Substitutions in a minibinder for an MmcQ/YjbR family protein

The target is a bacterial DNA-binding protein of the MmcQ/YjbR family.

Target sequence: MRRDFSKTEALMTSLRALCANLPGSEEYVMVHHPAFRVGKKPFAIAGLADTREEPTLTINLGPMMQGELLDDPRFVRSPYIGRHGWVTVQAKALKKVELQRLVLDSWRRVASKKHLKERDGDGIEER

Starting binder: MRVEDLTQEQLEEFFRAIPQAIDAGDTARLEELNAQLDELVAQDEDVLTEYVEFAYQWAEENA

Predicted structure:
């Protein structure tokens, strides 16, 4: 084990509360990283920053929204996967409402139409 | 290139070339590899999930 992911537990507690309202979400471990997936596709991955091992959140917002978000210095392109719309941010840099919005947006990108309907109902949210 | 014509070994060899090009700073090769990945993902979106998992494994092994 290279790193002790127990430092991500506070973030994971927050994610569990948020994902309870996101149909089809499942907590799992992806290559030692605690994460959430829907339909086998990851949408929120917990990690640890460099030497201080600060908890990080990695989410998939797609290239367009990623491009807008990268003007904010808290966010970086995720290593190796950033071209595909993934960004990484330290969890402590996020307000609670920001965490909620980012996780929801990532889930919406990968969730099935059925899961989207279960969350939002017919025609409530943009499709 | 058709995703159905690739063995798992061939797909992983392709996946490995991407972080190798990033680490080497070979931007021209990286552009070509990313275009090829986009083609595979358009054929089978599960390919992107497989690449993401591969990239995390790569980072753990080469950190």
């Amino acid at each position: 084990m290279r790193r002790d992911f127990s430092k991500t537990e506070a973030l994971m507690t927050s994610l569990r509360a948020l994902c309870a309202n996101l149909p089809g979400s499942e907590e799992y471990v992806m290559v030692h990283h605690p994460a959430f997936r829907v339909g086998k596709k990851p949408f929120a991955i917990a990690g640890l920053a460099d030497t201080r091992e600060e908890p990080t959140l990695t989410i998939n917002l797609g290239p367009m929204m990623q491009g807008e978000l990268l003007d904010d210095p808290r966010f970086v392109r995720s290593p190796y996967i950033g071209r595909h719309g993934w960004v990484t941010v330290q969890a402590k840099a996020l307000k609670k409402v920001e965490l909620q919005r980012l996780v929801l947006d990532s889930w919406r990108r990968v969730a099935s139409k059925k899961h989207l309907k279960e969350r939002d109902g017919d025609g409530i949210e943009e499709r | 290139m058709r995703v159905e014509d690739l063995t798992q070994e061939q797909l992983e060899e392709f996946f490995r070339a991407i972080p190798q090009a990033i680490d080497a700073g070979d931007t021209a090769r990286l552009e070509e590899l990313n275009a090829q990945l986009d083609e595979l993902v358009a054929q089978d979106e599960d390919v992107l999930t497989e690449y993401v998992e591969f990239a995390y494994q790569w980072a753990e092994e080469n950190a």

All structures and outcomes described here are model predictions, and none has been measured.

The first variant changes binder helix 3: D to W at position 46, L to Q at 48 and E to Y at 60. D46 grazes target K41, L48 rests on H84, and E60 pairs with R3 beside V31 and H32. Predicted affinity holds about level, and the start remains the working design. W46 lies against target K40 and K41, while Q48 and Y60 keep the old packing. Added surface may offset the lost salt bridge.

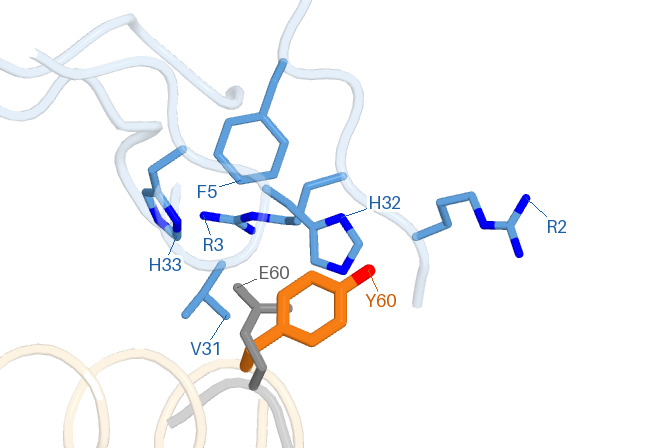
E to Y at position 60 near target R3, V31 and H32, with the old side chain gray, the new one orange and target residues blue. These views use one predicted model apiece and draw its polar contacts as dashes; the text counts only contacts that most of the models share.

Next come P to D at position 19, in helix 1, and Y to F at 51, in helix 3. Both old residues touch target Y80; Y51 hydrogen-bonds to its backbone and also meets I81 and H84. The variant ranks far worse. D19 hydrogen-bonds to Y80, but binder I22 and D23 lose that ring, and F51 only brushes I81. The missing hydroxyl may unseat this patch, though D19 could also contribute.

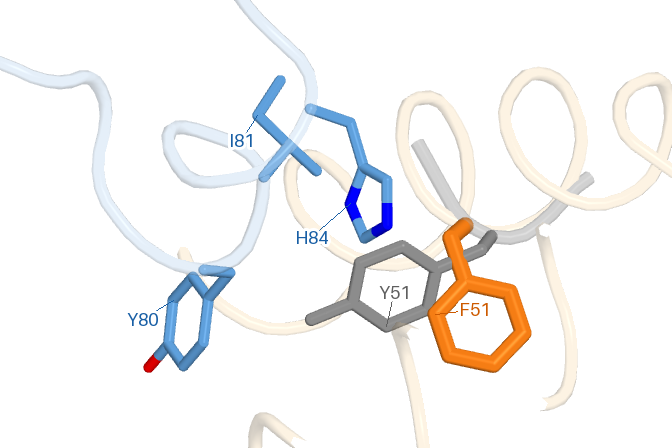
Y to F at position 51, with target Y80, I81 and H84.

L to M at position 48 and W to Y at 58 replace helix 3 residues lying against target H84 and Y80, respectively. The pair is expected to help, and both enter the working design. Each keeps its partner, while binder L37 leaves H84. Flexible methionine or the smaller ring may fit better, but the contacts show no clear cause.

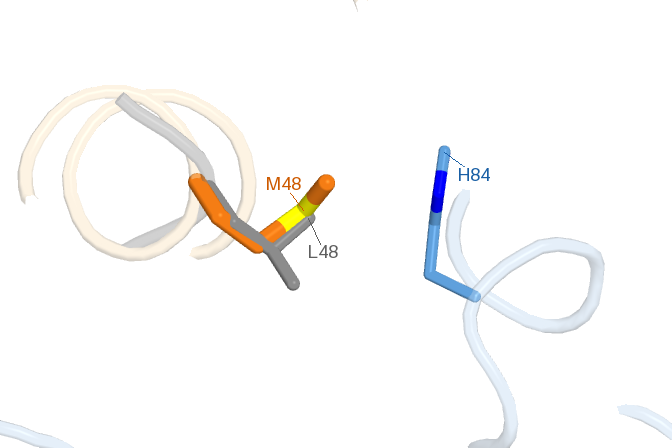
L to M at position 48, beside target H84.

Another helix 3 variant has E to Y at position 45 and Y to H at 58. E45 forms a salt bridge with target K41, and Y58 leans on Y80. Predicted affinity decreases sharply. Y45 packs against target K41 and V110 and hydrogen-bonds to N60, but cannot pair charges. H58 still meets Y80, although binder D23 no longer does. Losing the salt bridge or loosening the hold on Y80 could be responsible.

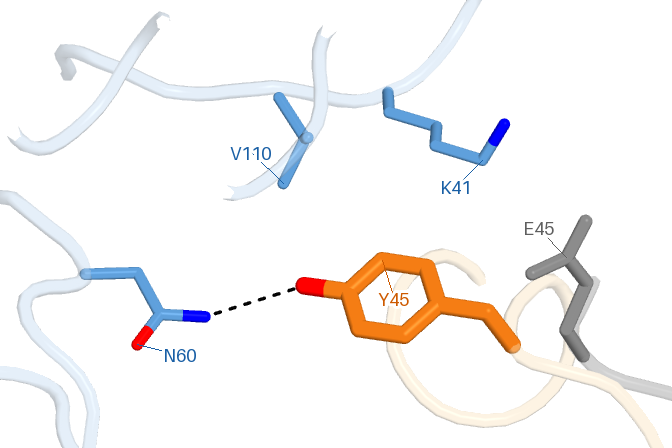
E to Y at position 45, with target K41, N60 and V110.

I to V at position 22, in helix 1, joins M to F at 48 and E to R at 60. I22 touches target Y80, M48 touches H84, and E60 now only skims R3, V31 and H32. By the model, this variant is much less likely to bind. V22 and F48 keep their partners, but R60 brings positive charge close to target R3. Repulsion is a plausible contributor.

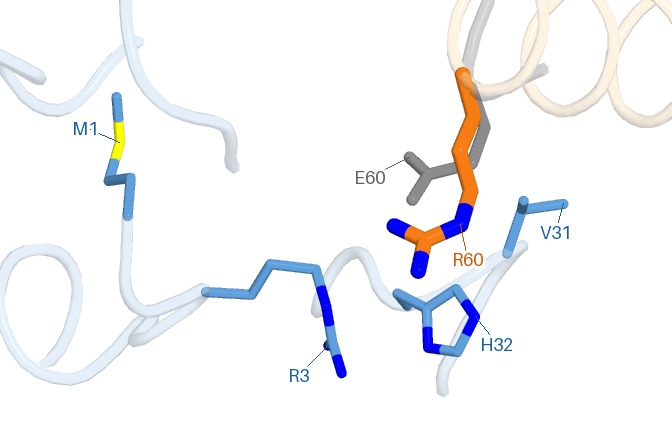
E to R at position 60, near target R3, V31 and H32.

I to V at position 22, against target Y80, is then paired with E to I at 60, on the fringe of R3, V31 and H32. The combination ranks worse. V22 still reaches Y80 and I60 packs against R3 and H33, but binder Y56 loses V31. Both valine variants fall behind, hinting that a shorter side chain covers Y80 less well.

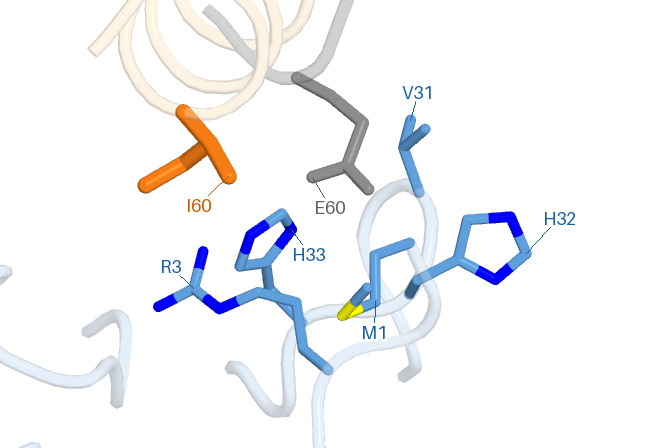
E to I at position 60, with target R3, V31, H32 and H33.

Y to T at position 58 removes a ring that contacts target Y80, and E to D at 60 shortens the acid loosely facing R3, V31 and H32. Together they are predicted to diminish binding greatly. D60 gains a salt bridge to R3 and a hydrogen bond to H32, but T58 makes no lasting contact. The lost aromatic packing probably outweighs these polar gains.

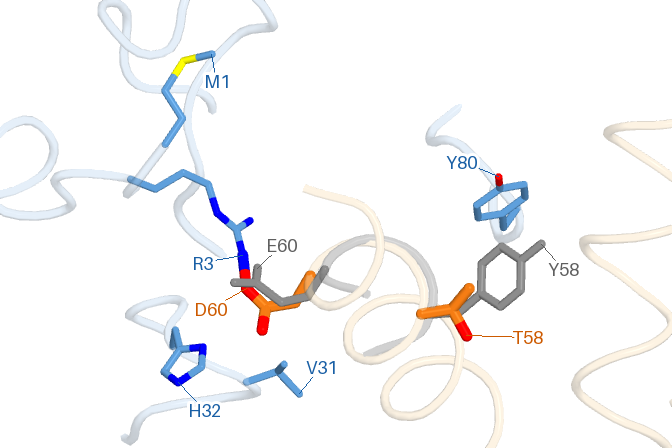
E to D at position 60 and Y to T at 58, with target R3, V31, H32 and Y80.

P to I at position 19 and A to Y at 59, late in helix 3, enlarge residues that both touch target Y80. This is expected to hurt. Both retain Y80, and Y59 adds a hydrogen bond to target D50. The contacts leave the decline unexplained.

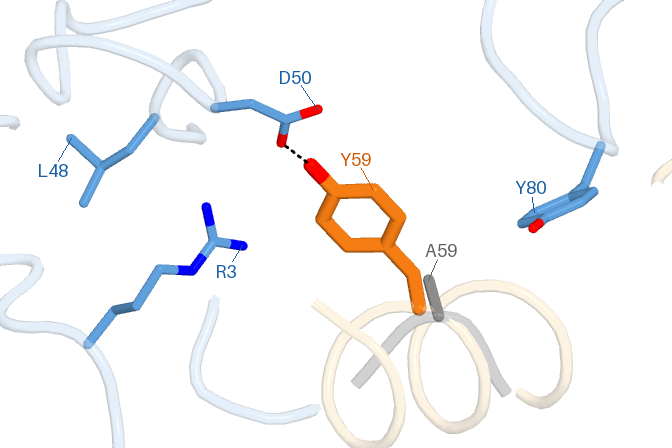
A to Y at position 59, with target D50 and Y80.

In the next variant, D to E at position 38, in helix 2, accompanies Y to A at 56, in helix 3. D38 pairs with target R83, and Y56 spreads across M30, V31, H33 and I45. Predicted affinity falls steeply. E38 hardly reaches R83, and A56 keeps only M30. Uncovering this largely hydrophobic patch is probably costly, though the salt bridge disappears too.

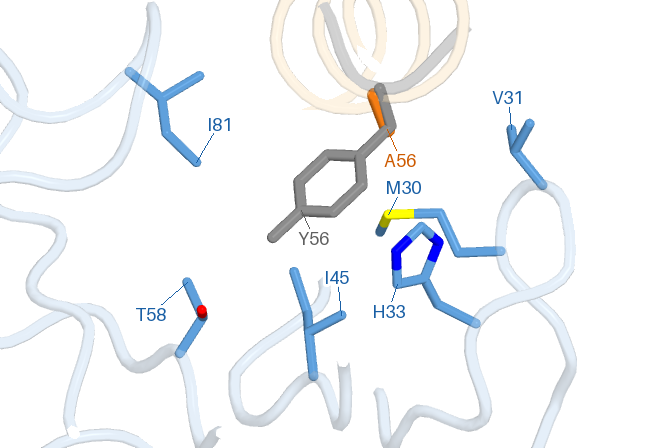
Y to A at position 56, with target M30, V31, H33 and I45.

Helix 3 then takes Y to E at position 51, E to Q at 53 and E to M at 60. Y51 holds the target's Y80 backbone, I81 and H84; E53 rests on M30; E60 skirts R3, V31 and H32. The result ranks much worse. The binder shifts position, and the new residues make faint contact at most. Glutamate likely cannot replace the ring packed against I81.

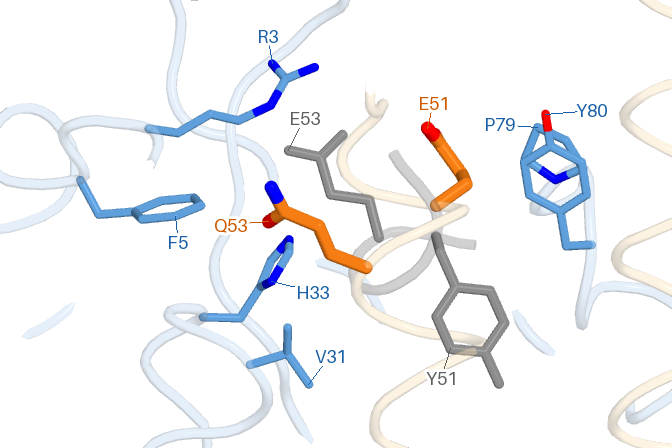
Y to E at position 51 and E to Q at 53 near target V31 and Y80, with the old binder overlaid on the new pose.

D to S at position 23, in helix 1, comes with Y to L at 51 and E to A at 60. D23 and Y51 both hydrogen-bond to target Y80, while E60 sits loosely near H32. The model makes this variant far less likely to bind. S23 loses contact, L51 keeps only I81, and A60 just brushes V31. Leucine supplies nonpolar bulk, so the missing hydrogen bonds are likely suspects.

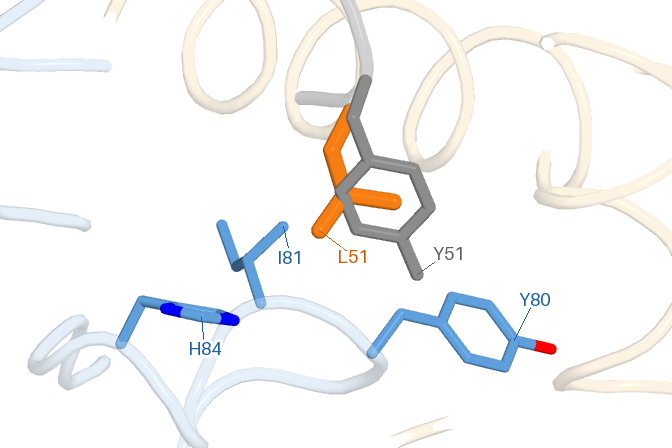
Y to L at position 51, with target Y80, I81 and H84.

E to K at position 4 alters a loop residue with no stable target contact, and N to E at 34 alters a helix 2 residue against target R83. The ranking is essentially unchanged, and neither is kept. K4 stays uninvolved. E34 keeps R83 and hydrogen-bonds to H84, but binder D38 loses its salt bridge and Y51 leaves H84, possibly cancelling the gain.

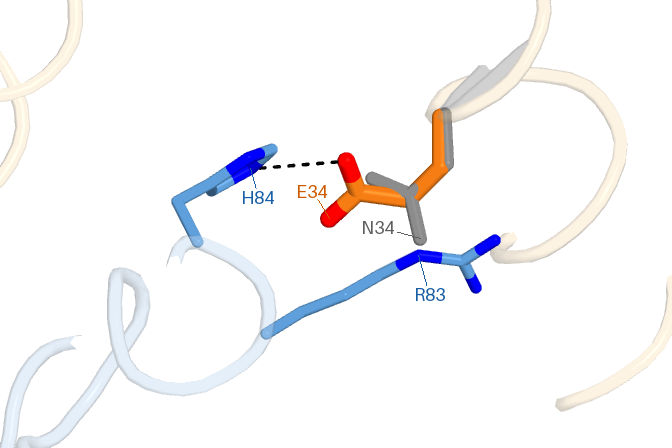
N to E at position 34, beside target R83 and H84.

P to M at position 19 is combined with E to Q at 50 and Q to R at 57, both in helix 3. P19 touches target Y80, E50 has no steady partner, and Q57 lies against V31. These are predicted to boost binding, and all join the working design. The new residues keep the same pattern, while binder T49 leaves target P42. Methionine may mold around Y80 or favor the helix more than proline, but the contacts do not settle the cause.

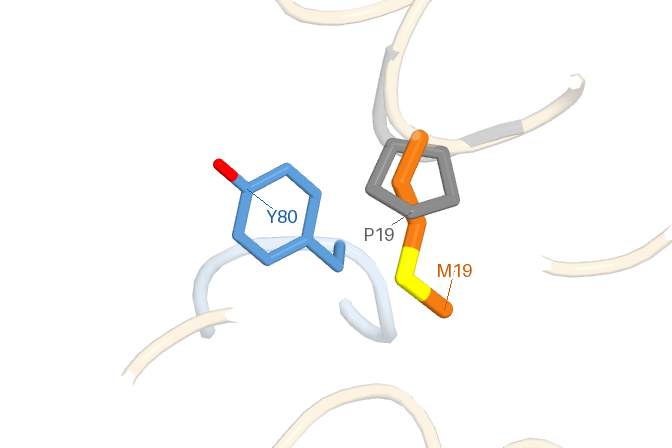
P to M at position 19, against target Y80.

M to P at position 19 and Q to E at 50 restore starting residues, alongside N to E at 34. M19 contacts target Y80, N34 contacts R83, and Q50 has no partner. Predicted affinity decreases. P19 keeps Y80, and E34 bonds to R83 and H84, though binder Y51 again loses H84. Since E34 appeared earlier without a net penalty, M19 or Q50 may be worth keeping.

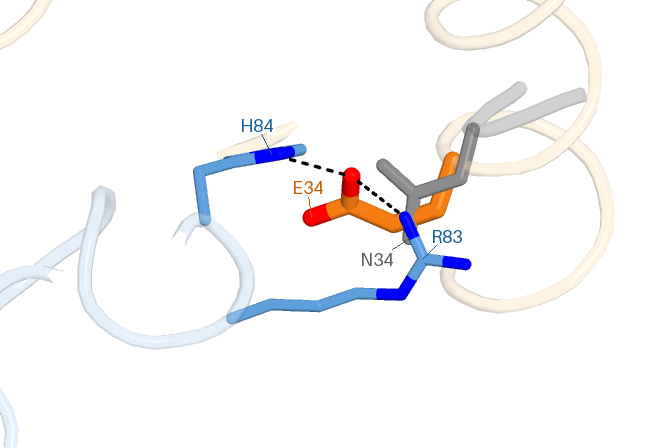
N to E at position 34, with target R83 and H84.

N to H at position 34 and Y to P at 58 replace residues resting on target R83 and Y80, respectively. They are expected to hurt substantially. H34 hydrogen-bonds to R83, but P58 meets H32 instead of Y80, and binder Y56 loses V31. Proline removes the aromatic ring and may also distort helix 3.

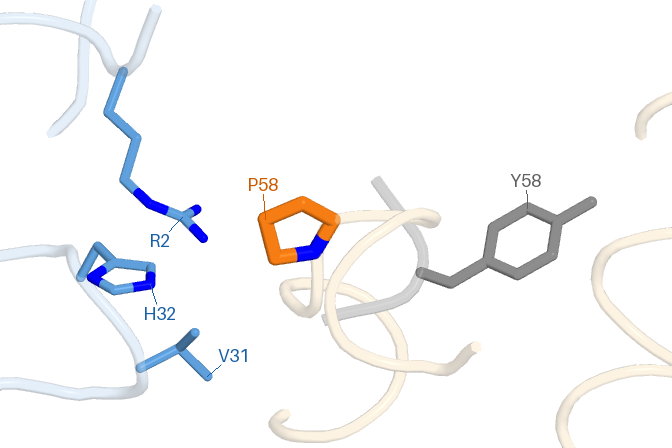
Y to P at position 58 near target V31 and H32, with the old binder overlaid on the new pose.

I to E at position 22 changes a residue against target Y80, and E to M at 60 changes one now hydrogen-bonded to H32. Predicted binding stays much the same, so the working design stands. E22 packs on Y80 and hydrogen-bonds to its backbone, while M60 only grazes V31, H32 and H33. One hydrogen bond may compensate for the other.

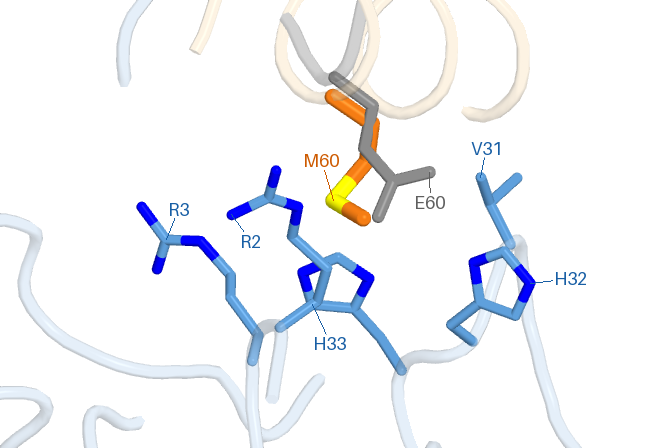
E to M at position 60, near target V31, H32 and H33.

The best design overall carries M19, M48, Q50, R57 and Y58. It ranks far better than the start, and its interface is predicted with confidence.

Final binder: MRVEDLTQEQLEEFFRAIMQAIDAGDTARLEELNAQLDELVAQDEDVMTQYVEFAYRYAEENA

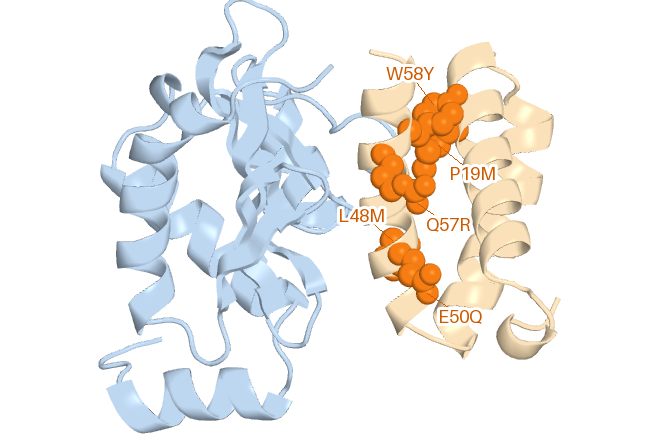
The final complex, with the target pale blue, the binder pale orange and side chains that differ from the start as orange spheres.

The predictions favor a binder that surrounds target Y80, with methionine at 19, isoleucine at 22 (glutamate is tolerated in one pairing), a hydrogen-bonding aspartate at 23 and tyrosines at 51 and 58. Y51 both packs and bonds to the target backbone. Every variant replacing Y51 or Y58 ranks far worse, although each carries other substitutions.

Elsewhere, the favored design covers target M30, V31, I45, I81 and W86 with the nonpolar surfaces of binder V52 and Y56, and sets M48 against H84 and R57 against V31. Binder acids D38 and E45 pair with target R83 and K41. Position 60 accepts some variety, but positive charge near target R3 looks unfavorable. The predictions also argue against valine at 22, alanine at 56, proline at 58, and giving up aromatic packing for extra polar contacts at the edge.